# Reading the interface between a nanobody and a tetratricopeptide repeat protein

Our target was a bacterial tetratricopeptide repeat-containing protein: MLSTEHRQRLLDIANAGCSKGLVVEARAIYEGLLTLDPDMAPANIGLALSHIVLNEFAEGEELLREKVLAADPADQEARAMLGLCLTLAGRCNDAEDILEPLSREGGPRAELATTLLERARQ

Our starting binder was a 118-residue nanobody: QVQLVESGGGLVQAGGSLRLSCAASGSTILLESMGWYRQAPGKERELVAAIRRVSGSTYYADSVKGRFTISRDNAKNTVYLQMNSLKPEDTAVYYCAAKLAFFNELYWGQGTQVTVSS

In silico complex, binder last:
């Protein structure tokens, strides 16, 4: 049984892998975590990130909406990631719908939402 | 990929001042905060000052409070460290660091030497 601390370290490694283009390796870690807990939001968000870094925006959006936001519509990490996904996909109006309420909630994800809104609006 | 370029280091006498600059370039859409770490010979790298991109909230190590000021220019993705009342114990390599959203690793510059002579 993996501790909360071990799960977080694996997430950090996988997320760093995505930033370095090591998507296959990152997905193996995320999928391993999801074998242990299929509804683990941070791992599903990480899988979405792995799609977004490859410009696979439809796949990223589907994961975020179906695996995370359906269960917890308020999840700030998933909403921020969906806003990023939609912004990069050029779907600016859809991105604004996600990002505007998030930007007013405070915290690091609200700050990111503010930045992304500036990009979506030109 | 984010690239960080530091400038402004050098040799200064105790009581003097230096201003460090760090410019971020590349994929900066996710840039959350920037800051300065320093590493003296034989010591671990320590956080000196940081500033958040959007809120502008700052952090300072106790050893530099009142003497160092961090500031930002978001249009240039650049941060500055104004170092006043420098002491010999401020001698170190100063590294710019950036934190990007969603990634739990810091991105580092190559470092700039600050030497404070007594």
């Amino acid at each position: 049984m993996l501790s909360t601390e071990h799960r977080q370290r694996l997430l950090d490694i996988a997320n760093a892998g995505c930033s370095k283009g090591l998507v296959v390796e990152a997905r193996a870690i995320y999928e391993g975590l999801l074998t242990l807990d299929p509804d683990m939001a941070p791992a599903n968000i990480g899988l979405a990130l792995s799609h977004i870094v490859l410009n696979e925006f439809a796949e990223g959006e589907e994961l975020l909406r179906e695996k995370v936001l359906a269960a917890d519509p308020a999840d700030q990490e998933a909403r921020a990631m969906l806003g990023l996904c939609l912004t990069l996909a050029g779907r600016c109006n859809d991105a604004e719908d996600i990002l505007e309420p998030l930007s007013r909630e405070g915290g690091p994800r609200a700050e990111l939402a503010t930045t992304l809104l500036e990009r979506a609006r030109q | 990929q984010v690239q960080l370029v530091e400038s402004g280091g050098g040799l200064v006498q105790a009581g003097g001042s230096l201003r460090l600059s760090c410019a971020a370039s590349g994929s900066t859409i996710l840039l959350e905060s920037m800051g300065w770490y320093r590493q003296a010979p034989g010591k671990e790298r320590e956080l000196v000052a940081a500033i958040r991109r959007v809120s502008g909230s700052t952090y300072y190590a106790d050893s530099v409070k009142g003497r160092f000021t961090i500031s930002r220019d978001n249009a240039k993705n650049t941060v500055y460290l104004q170092m006043n009342s420098l002491k010999p114990e401020d001698t170190a390599v100063y590294y710019c660091a950036a934190k990007l959203a969603f990634f739990n690793e810091l991105y580092w510059g190559q470092g700039t030497q600050v030497t404070v002579s007594s």

The site lay on the target's helices, where Met81, Leu84, Leu112 and Leu116 offered a hydrophobic surface among charged residues such as Asp12, Glu77, Arg109 and Glu111. Every structure and outcome here was computed, with each mutation's effect inferred from a predicted interface rather than measured. Numbering runs sequentially along each chain, with no antibody scheme. Each step mutated the nanobody and was compared with the baseline, the best design up to then.

## 1. R53K

We began in CDR2, where Arg53 hydrogen-bonded to the target's Thr115. Honestly, the R53K mutant looked like a wash in the prediction, and the baseline stayed. Lysine only grazed Thr115, suggesting that the hydrogen bond contributed little.

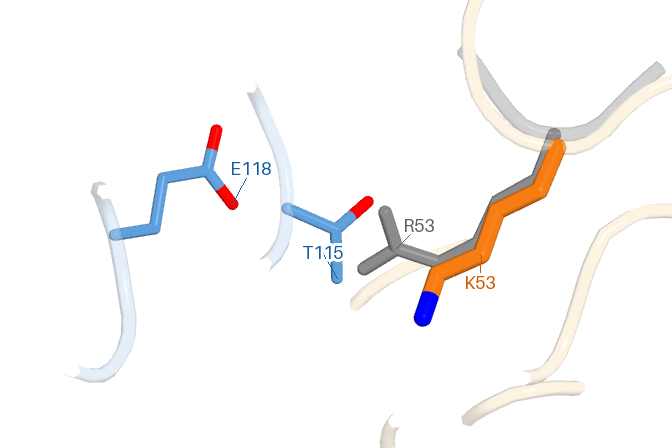
R53K beside the target's Thr115 and Glu118, with the old side chain gray, the new one orange and target residues blue. In every panel, a dashed line is a polar contact in that particular model; the description keeps to bonds found in a majority of the models.

## 2. S55T

Nearby, Ser55 hardly reached the target's Glu111. Here S55T was examined, and predicted binding was enhanced, making this the baseline. Threonine packed against Glu111, probably helped by its extra methyl group. The gain came even though the binder's Glu32 lost its salt bridge to the target's Arg109.

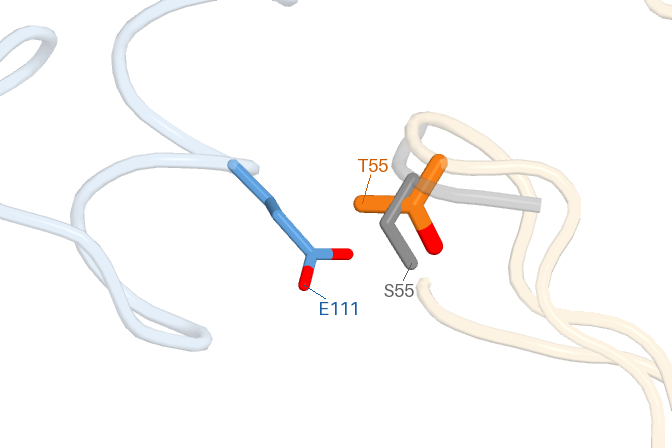
S55T beside the target's Glu111.

## 3. F102G

In CDR3, Phe102 lay against the target's Glu77, Ala80, Met81, Arg109 and Leu112. Predicted binding, given F102G, dropped sharply. The complex could no longer be placed reliably. Glycine removes the ring and loosens the backbone, so the loop had probably lost an anchor.

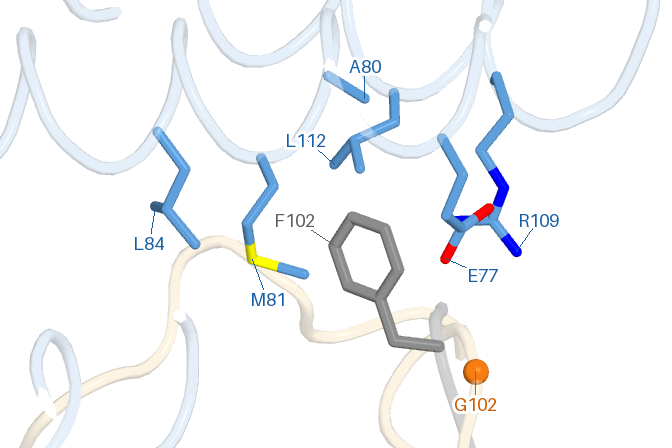
F102G with the target's Glu77, Ala80, Met81, Leu84, Arg109 and Leu112.

## 4. L30I and E32Q

In CDR1, Leu30 rested on the target's Leu84 and Leu112, while Glu32 brushed its Pro108. Our model estimated that L30I with E32Q greatly diminished binding. Both new residues kept those contacts, though the binder's Asn104 stopped packing on the target's Asp12. The contacts hardly explained so large a loss, and neither mutation could be blamed alone.

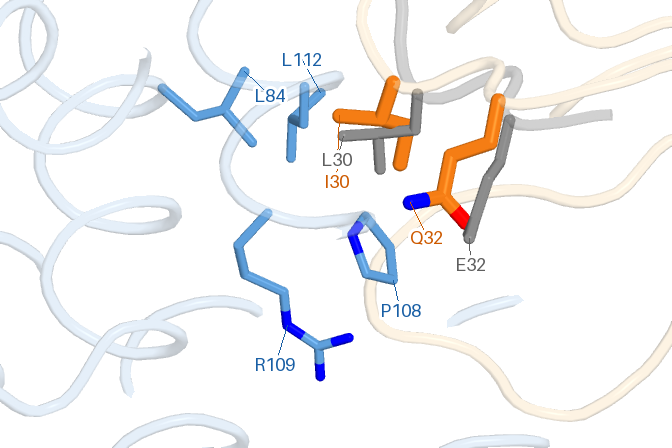
L30I and E32Q with the target's Leu84, Pro108, Arg109 and Leu112.

## 5. R53Y

Arg53 still held its hydrogen bond to the target's Thr115. The thing to know about R53Y is that it severely weakened the predicted interaction. No trustworthy binding arrangement emerged. Since lysine had been tolerated, this position may have needed a flexible, positive side chain, which tyrosine could not supply.

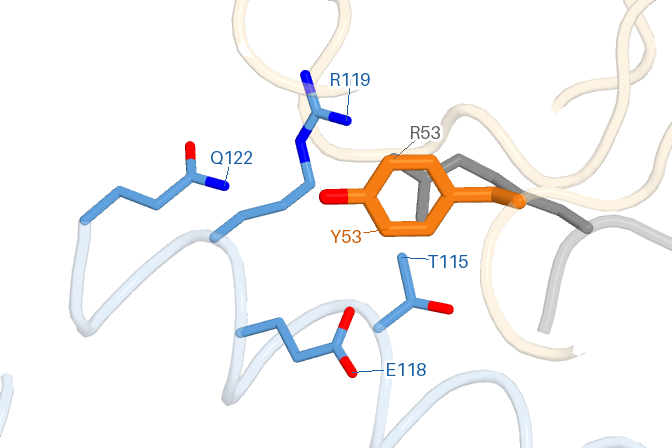
R53Y with the target's Thr115, Glu118, Arg119 and Gln122.

## 6. L30W

Back in CDR1, Leu30 sat on the target's Leu84 and Leu112. Honestly, the modelled L30W mutant looked like a long step backward. Tryptophan kept Leu84 but traded Leu112 for the target's Leu49. The Glu32 salt bridge returned, yet the binder's Phe102 and Phe103 came away from the target's Glu77 and Asn15, respectively. The large ring probably disturbed CDR3's seating.

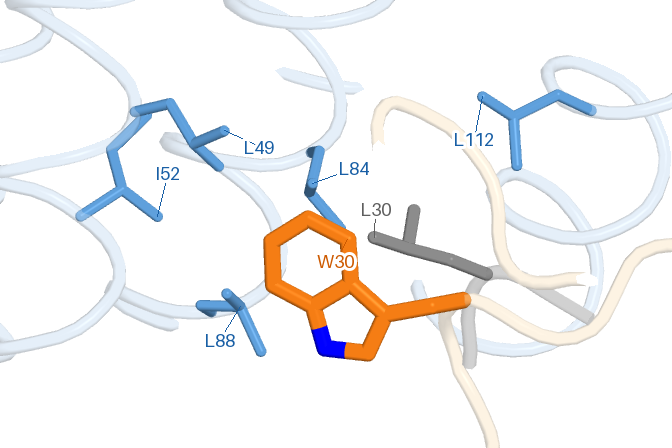
L30W with the target's Leu49, Ile52, Leu84, Leu88 and Leu112.

## 7. L30Q and E32T

The baseline still had Leu30 on the target's leucines and Glu32 skimming its Pro108. Here L30Q and E32T were examined together, and predicted binding was heavily diminished. The binder's position became uncertain. A polar amide would suit that oily surface poorly, although removing Glu32's charge might also have mattered.

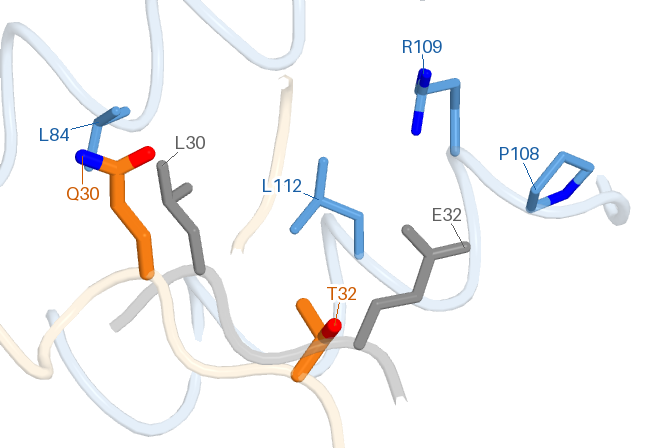
L30Q and E32T with the target's Leu84, Pro108, Arg109 and Leu112.

## 8. F102W

Phe102 occupied the patch running from the target's Glu77 and Met81 to its Leu112. Predicted binding, given F102W, rose, and the mutation joined the baseline. Tryptophan kept the packing on Ala80, Met81, Arg109 and Leu112 and hydrogen-bonded to Glu77, while the binder's Glu32 regained its salt bridge to Arg109. An indole likely suited this spot because it combines a broad nonpolar face with a hydrogen-bond donor.

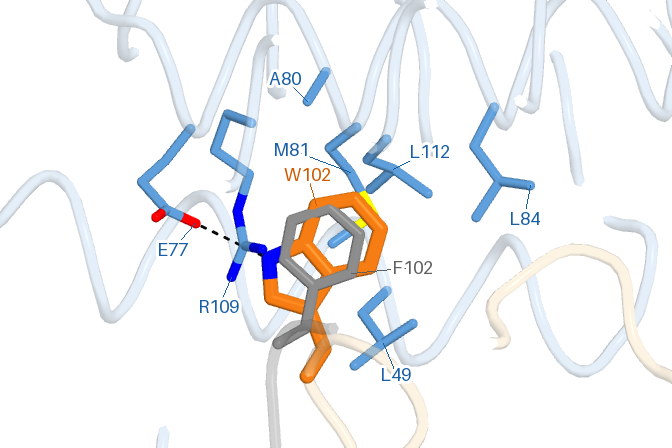
F102W with the target's Glu77, Ala80, Met81, Arg109 and Leu112.

## 9. L30H

In this baseline too, Leu30 contacted the target's Leu84 and Leu112. Our model estimated that L30H diminished binding drastically. It found no convincing pose. Histidine's flat, polar ring was presumably a poor partner for leucines.

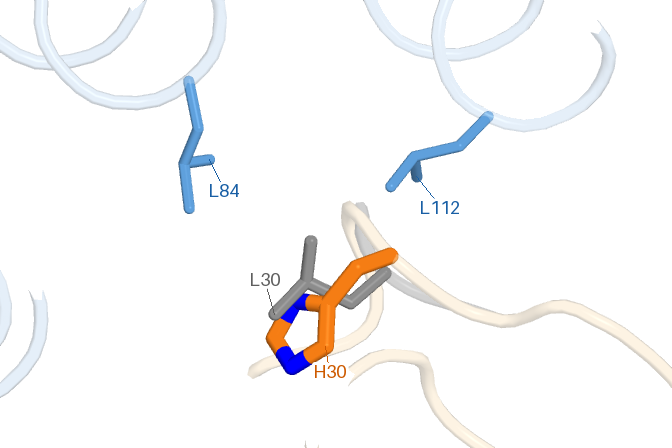
L30H beside the target's Leu84 and Leu112.

## 10. L30R

Next came arginine, in place of that same contact between Leu30 and the target's leucines. The thing to know about L30R is that it badly weakened the predicted interaction. Again the docking was unreliable, plausibly because burying a charge against hydrocarbon is costly.

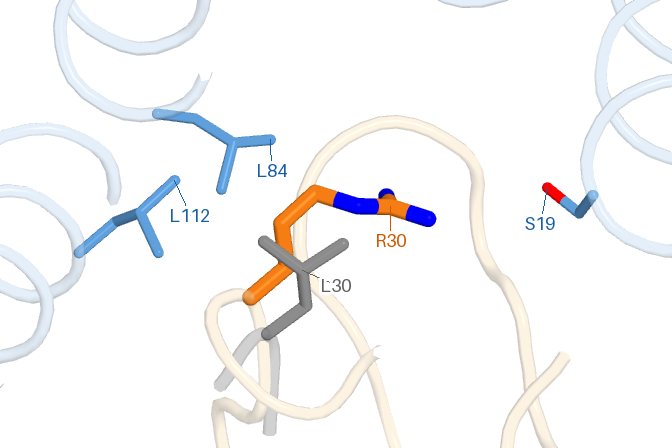
L30R with the target's Ser19, Leu84 and Leu112.

## 11. R53K and F103N

By now Arg53 had a salt bridge to the target's Glu118 alongside its Thr115 hydrogen bond, and CDR3's Phe103 leaned on the target's Ser19 and Leu49. Honestly, the modelled R53K and F103N mutant looked like an improvement, and it became the baseline.

Lys53 only skimmed Thr115, Asn103 settled against the target's Ala16 and Ser19, and the binder's Arg52 gained packing on the target's Glu111. A compact polar residue may have fitted better beside alanine and serine. R53K alone had been neutral, which pointed toward F103N, but that comparison used an earlier baseline.

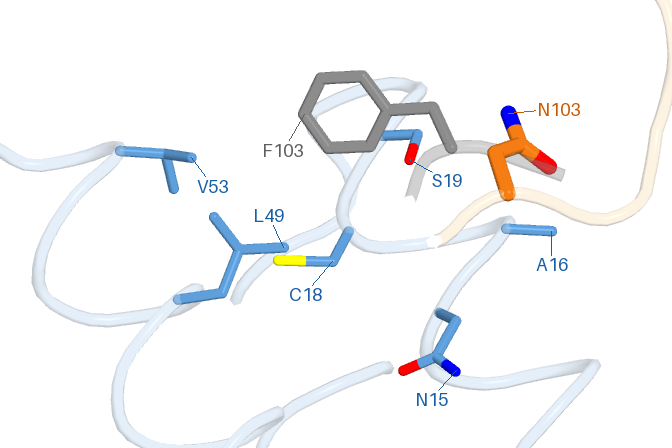
F103N with the target's Asn15, Ala16, Ser19 and Leu49.

## 12. N104P

One residue along, Asn104 hydrogen-bonded to the target's Asp12. Here N104P was examined, and predicted binding was essentially unaffected, so we kept asparagine. Proline packed on the target's Asp12, Asn15 and Ala16, perhaps making up for the missing hydrogen bond.

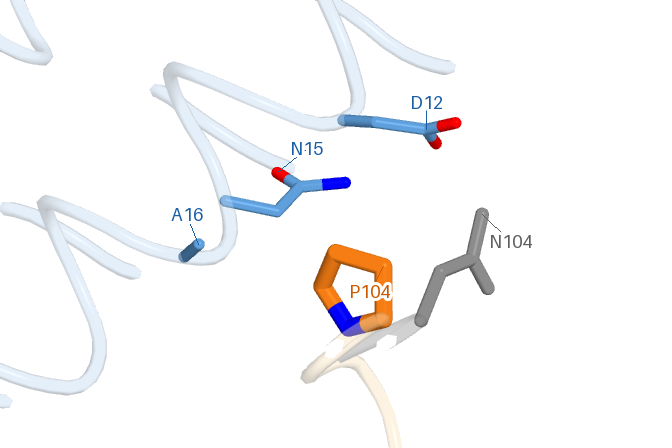
N104P with the target's Asp12, Asn15 and Ala16.

## 13. I29L and E105Y

CDR1's Ile29 touched the target's Leu116 and Arg119, while CDR3's Glu105 packed on its Ala16 and formed a salt bridge with its Lys20. Predicted binding, given I29L and E105Y, rose, and both were carried forward. Leu29 kept the same partners. Tyr105 gave up the salt bridge and lay against the target's Asp12 and Ala16. Broader packing may have outweighed the charge pair, but the mutations' contributions could not be separated.

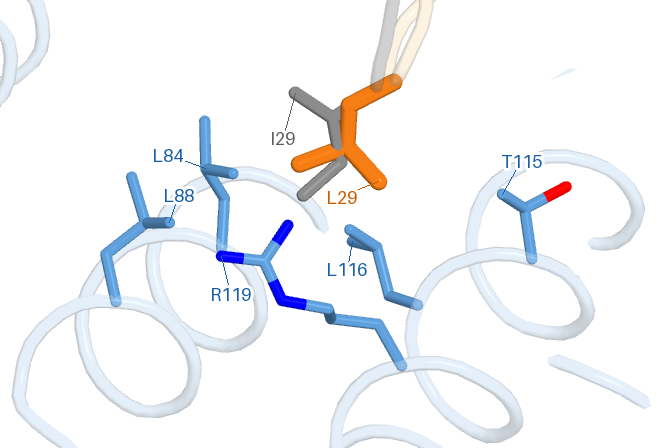
I29L with the target's Leu84, Leu88, Thr115, Leu116 and Arg119.

## 14. K53L

Lys53 made only glancing contact with the target's Thr115. Our model estimated that K53L diminished binding. Leucine found no lasting partner, so direct contacts explained little. With both tyrosine and leucine faring worse, a positive charge near the target's acidic Glu118 may have been useful even without a salt bridge.

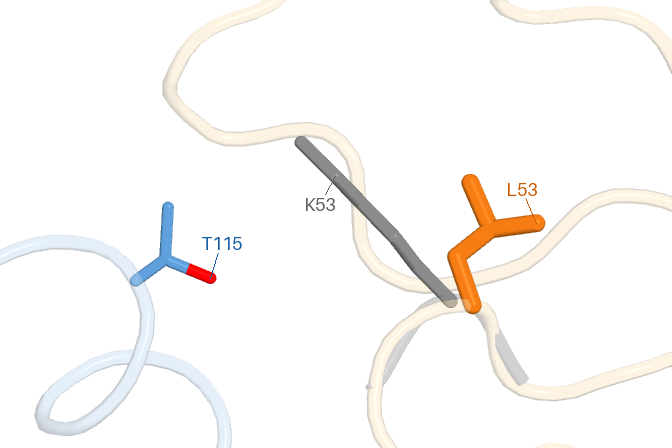
K53L beside the target's Thr115.

## 15. R52H

Next door, Arg52 both packed on the target's Glu111 and formed a salt bridge with it. The thing to know about R52H is that it greatly weakened the predicted interaction. Histidine still packed there, but a hydrogen bond replaced the salt bridge, and the binder's Val54 left the target's Thr114. Shorter and mostly uncharged, histidine probably could not hold CDR2 as arginine had.

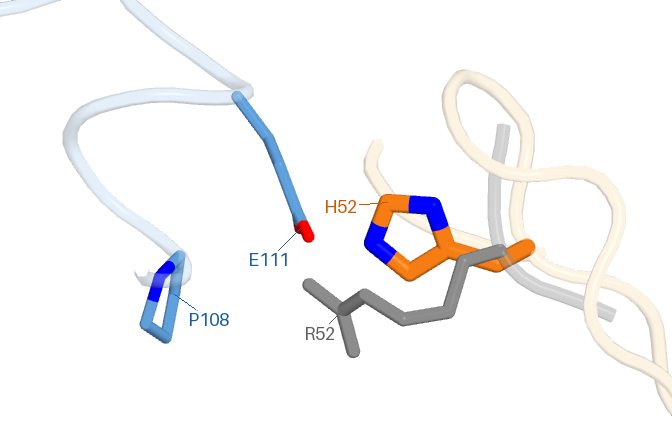
R52H beside the target's Pro108 and Glu111.

## 16. L30Y

Leu30 continued to span the target's Leu84 and Leu112. Honestly, the L30Y mutant looked like a major setback in the prediction. Tyrosine held Leu84 but lost Leu112. The binder's Leu29 also reached Leu84, and its Trp102 gained a backbone hydrogen bond with the target's Asn15, but these did not compensate. As with tryptophan, the ring seemed the wrong shape for this space.

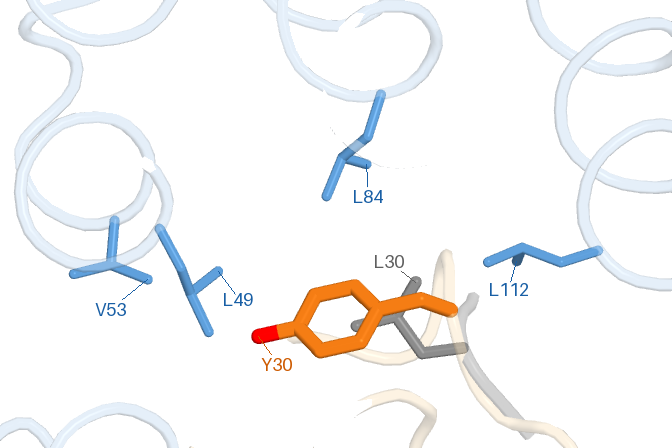
L30Y with the target's Leu49, Val53, Leu84 and Leu112.

## 17. A101E

In CDR3, Ala101 only lightly touched the target's Arg109 and Leu112. Here A101E was examined, and predicted binding was sharply diminished.

Glutamate formed a salt bridge with Arg109 and packed on Leu112, and the binder's Asn103 gained a hydrogen bond to the target's Ser19. However, the binder's Glu32 lost Arg109, its Leu30 lost Leu112, and its Arg52 stopped packing on the target's Glu111. The newcomer apparently took over its neighbours' partners.

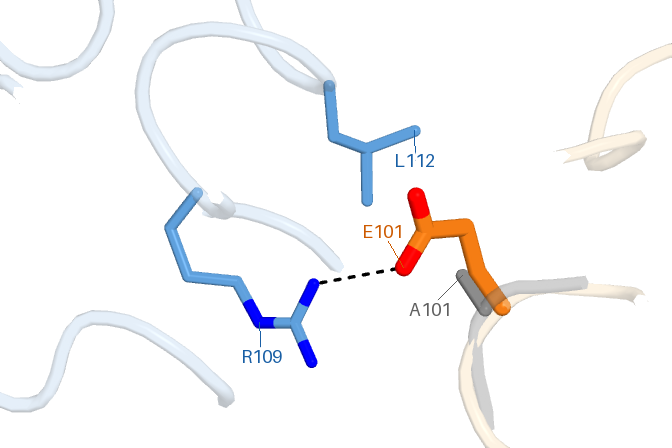
A101E beside the target's Arg109 and Leu112.

## 18. L29F and N104R

Leu29 lay on the target's Leu116 and Arg119, and Asn104 packed on and hydrogen-bonded to its Asp12. Predicted binding, given L29F and N104R, dropped steeply. Phe29 exchanged Leu116 for the target's Leu84, and Arg104 made a salt bridge with Asp12.

The binder's Ala101 gained packing on the target's Leu112, but Leu30 lost it, and the binder's Arg52 and Tyr105 stopped packing on Glu111 and Asp12, respectively. Either larger side chain could have shifted the interface.

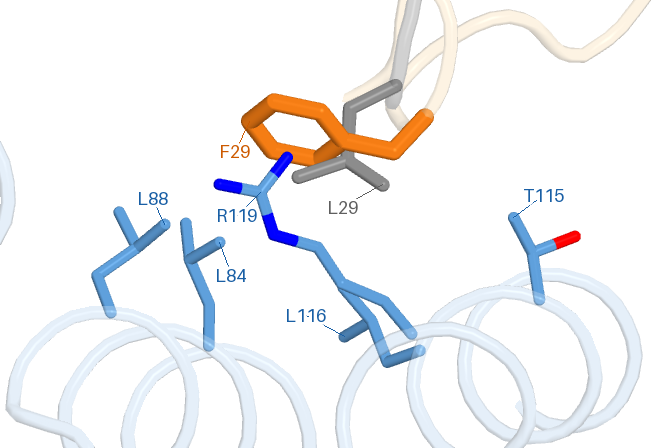
L29F with the target's Leu84, Leu88, Thr115, Leu116 and Arg119.

## 19. W102F and N103F

Trp102 sat in its patch, hydrogen-bonded to the target's Glu77, and Asn103 touched the target's Ala16. Our model estimated that W102F with N103F, restoring both original phenylalanines, greatly diminished binding.

Phe102 packed on the same patch without the hydrogen bond, and Phe103 contacted the target's Asn15, Ser19 and Leu49. The binder's Ala101 gained packing on the target's Leu112, while its Tyr105 lost Asp12. This agreed with the earlier gains, without showing which reversal cost more.

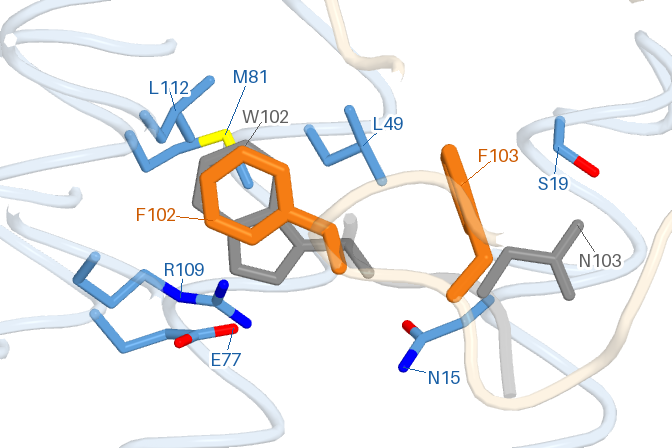
W102F and N103F with the target's Asn15, Ser19, Leu49, Glu77, Met81, Arg109 and Leu112.

## What this target wants

The best design came from step 13 and carried I29L, R53K, S55T, F102W, F103N and E105Y. It was predicted to bind far better than the starting nanobody, with a confidently modelled interface.

Its sequence was: QVQLVESGGGLVQAGGSLRLSCAASGSTLLLESMGWYRQAPGKERELVAAIRKVTGSTYYADSVKGRFTISRDNAKNTVYLQMNSLKPEDTAVYYCAAKLAWNNYLYWGQGTQVTVSS

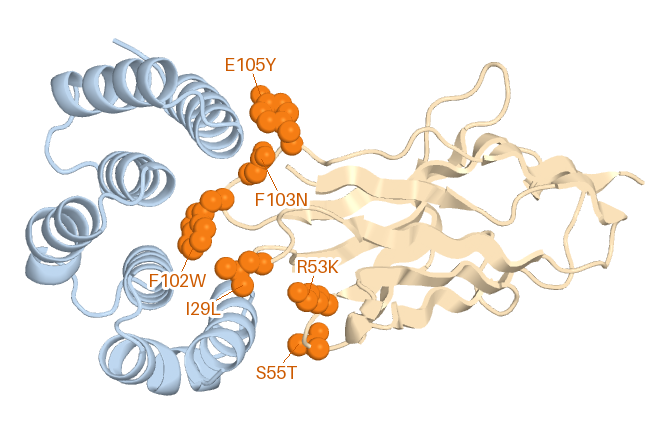
The final complex, with the target pale blue, the binder pale orange and side chains that differ from the start as orange spheres.

At the core, the predictions favored tryptophan at binder position 102, covering the target's Met81 and Leu112 while hydrogen-bonding to its Glu77, and leucine at 30, against the target's Leu84 and Leu112. In CDR2, they favored arginine at 52 and threonine at 55 against the target's Glu111, with a flexible, positive side chain at 53.

Around that core, the favored design kept a small alanine at 101 and paired Glu32 with the target's Arg109. Asparagine or proline served at 104. The binder's Leu29, Asn103 and Tyr105 each arrived with another mutation, so their individual value was less certain.

The predictions argued against aromatic or polar replacements at 30, glycine at 102, histidine at 52, tyrosine or leucine at 53, and glutamate at 101. New salt bridges did not rescue designs that gave up existing packing, so the lesson was to preserve the hydrophobic fit first.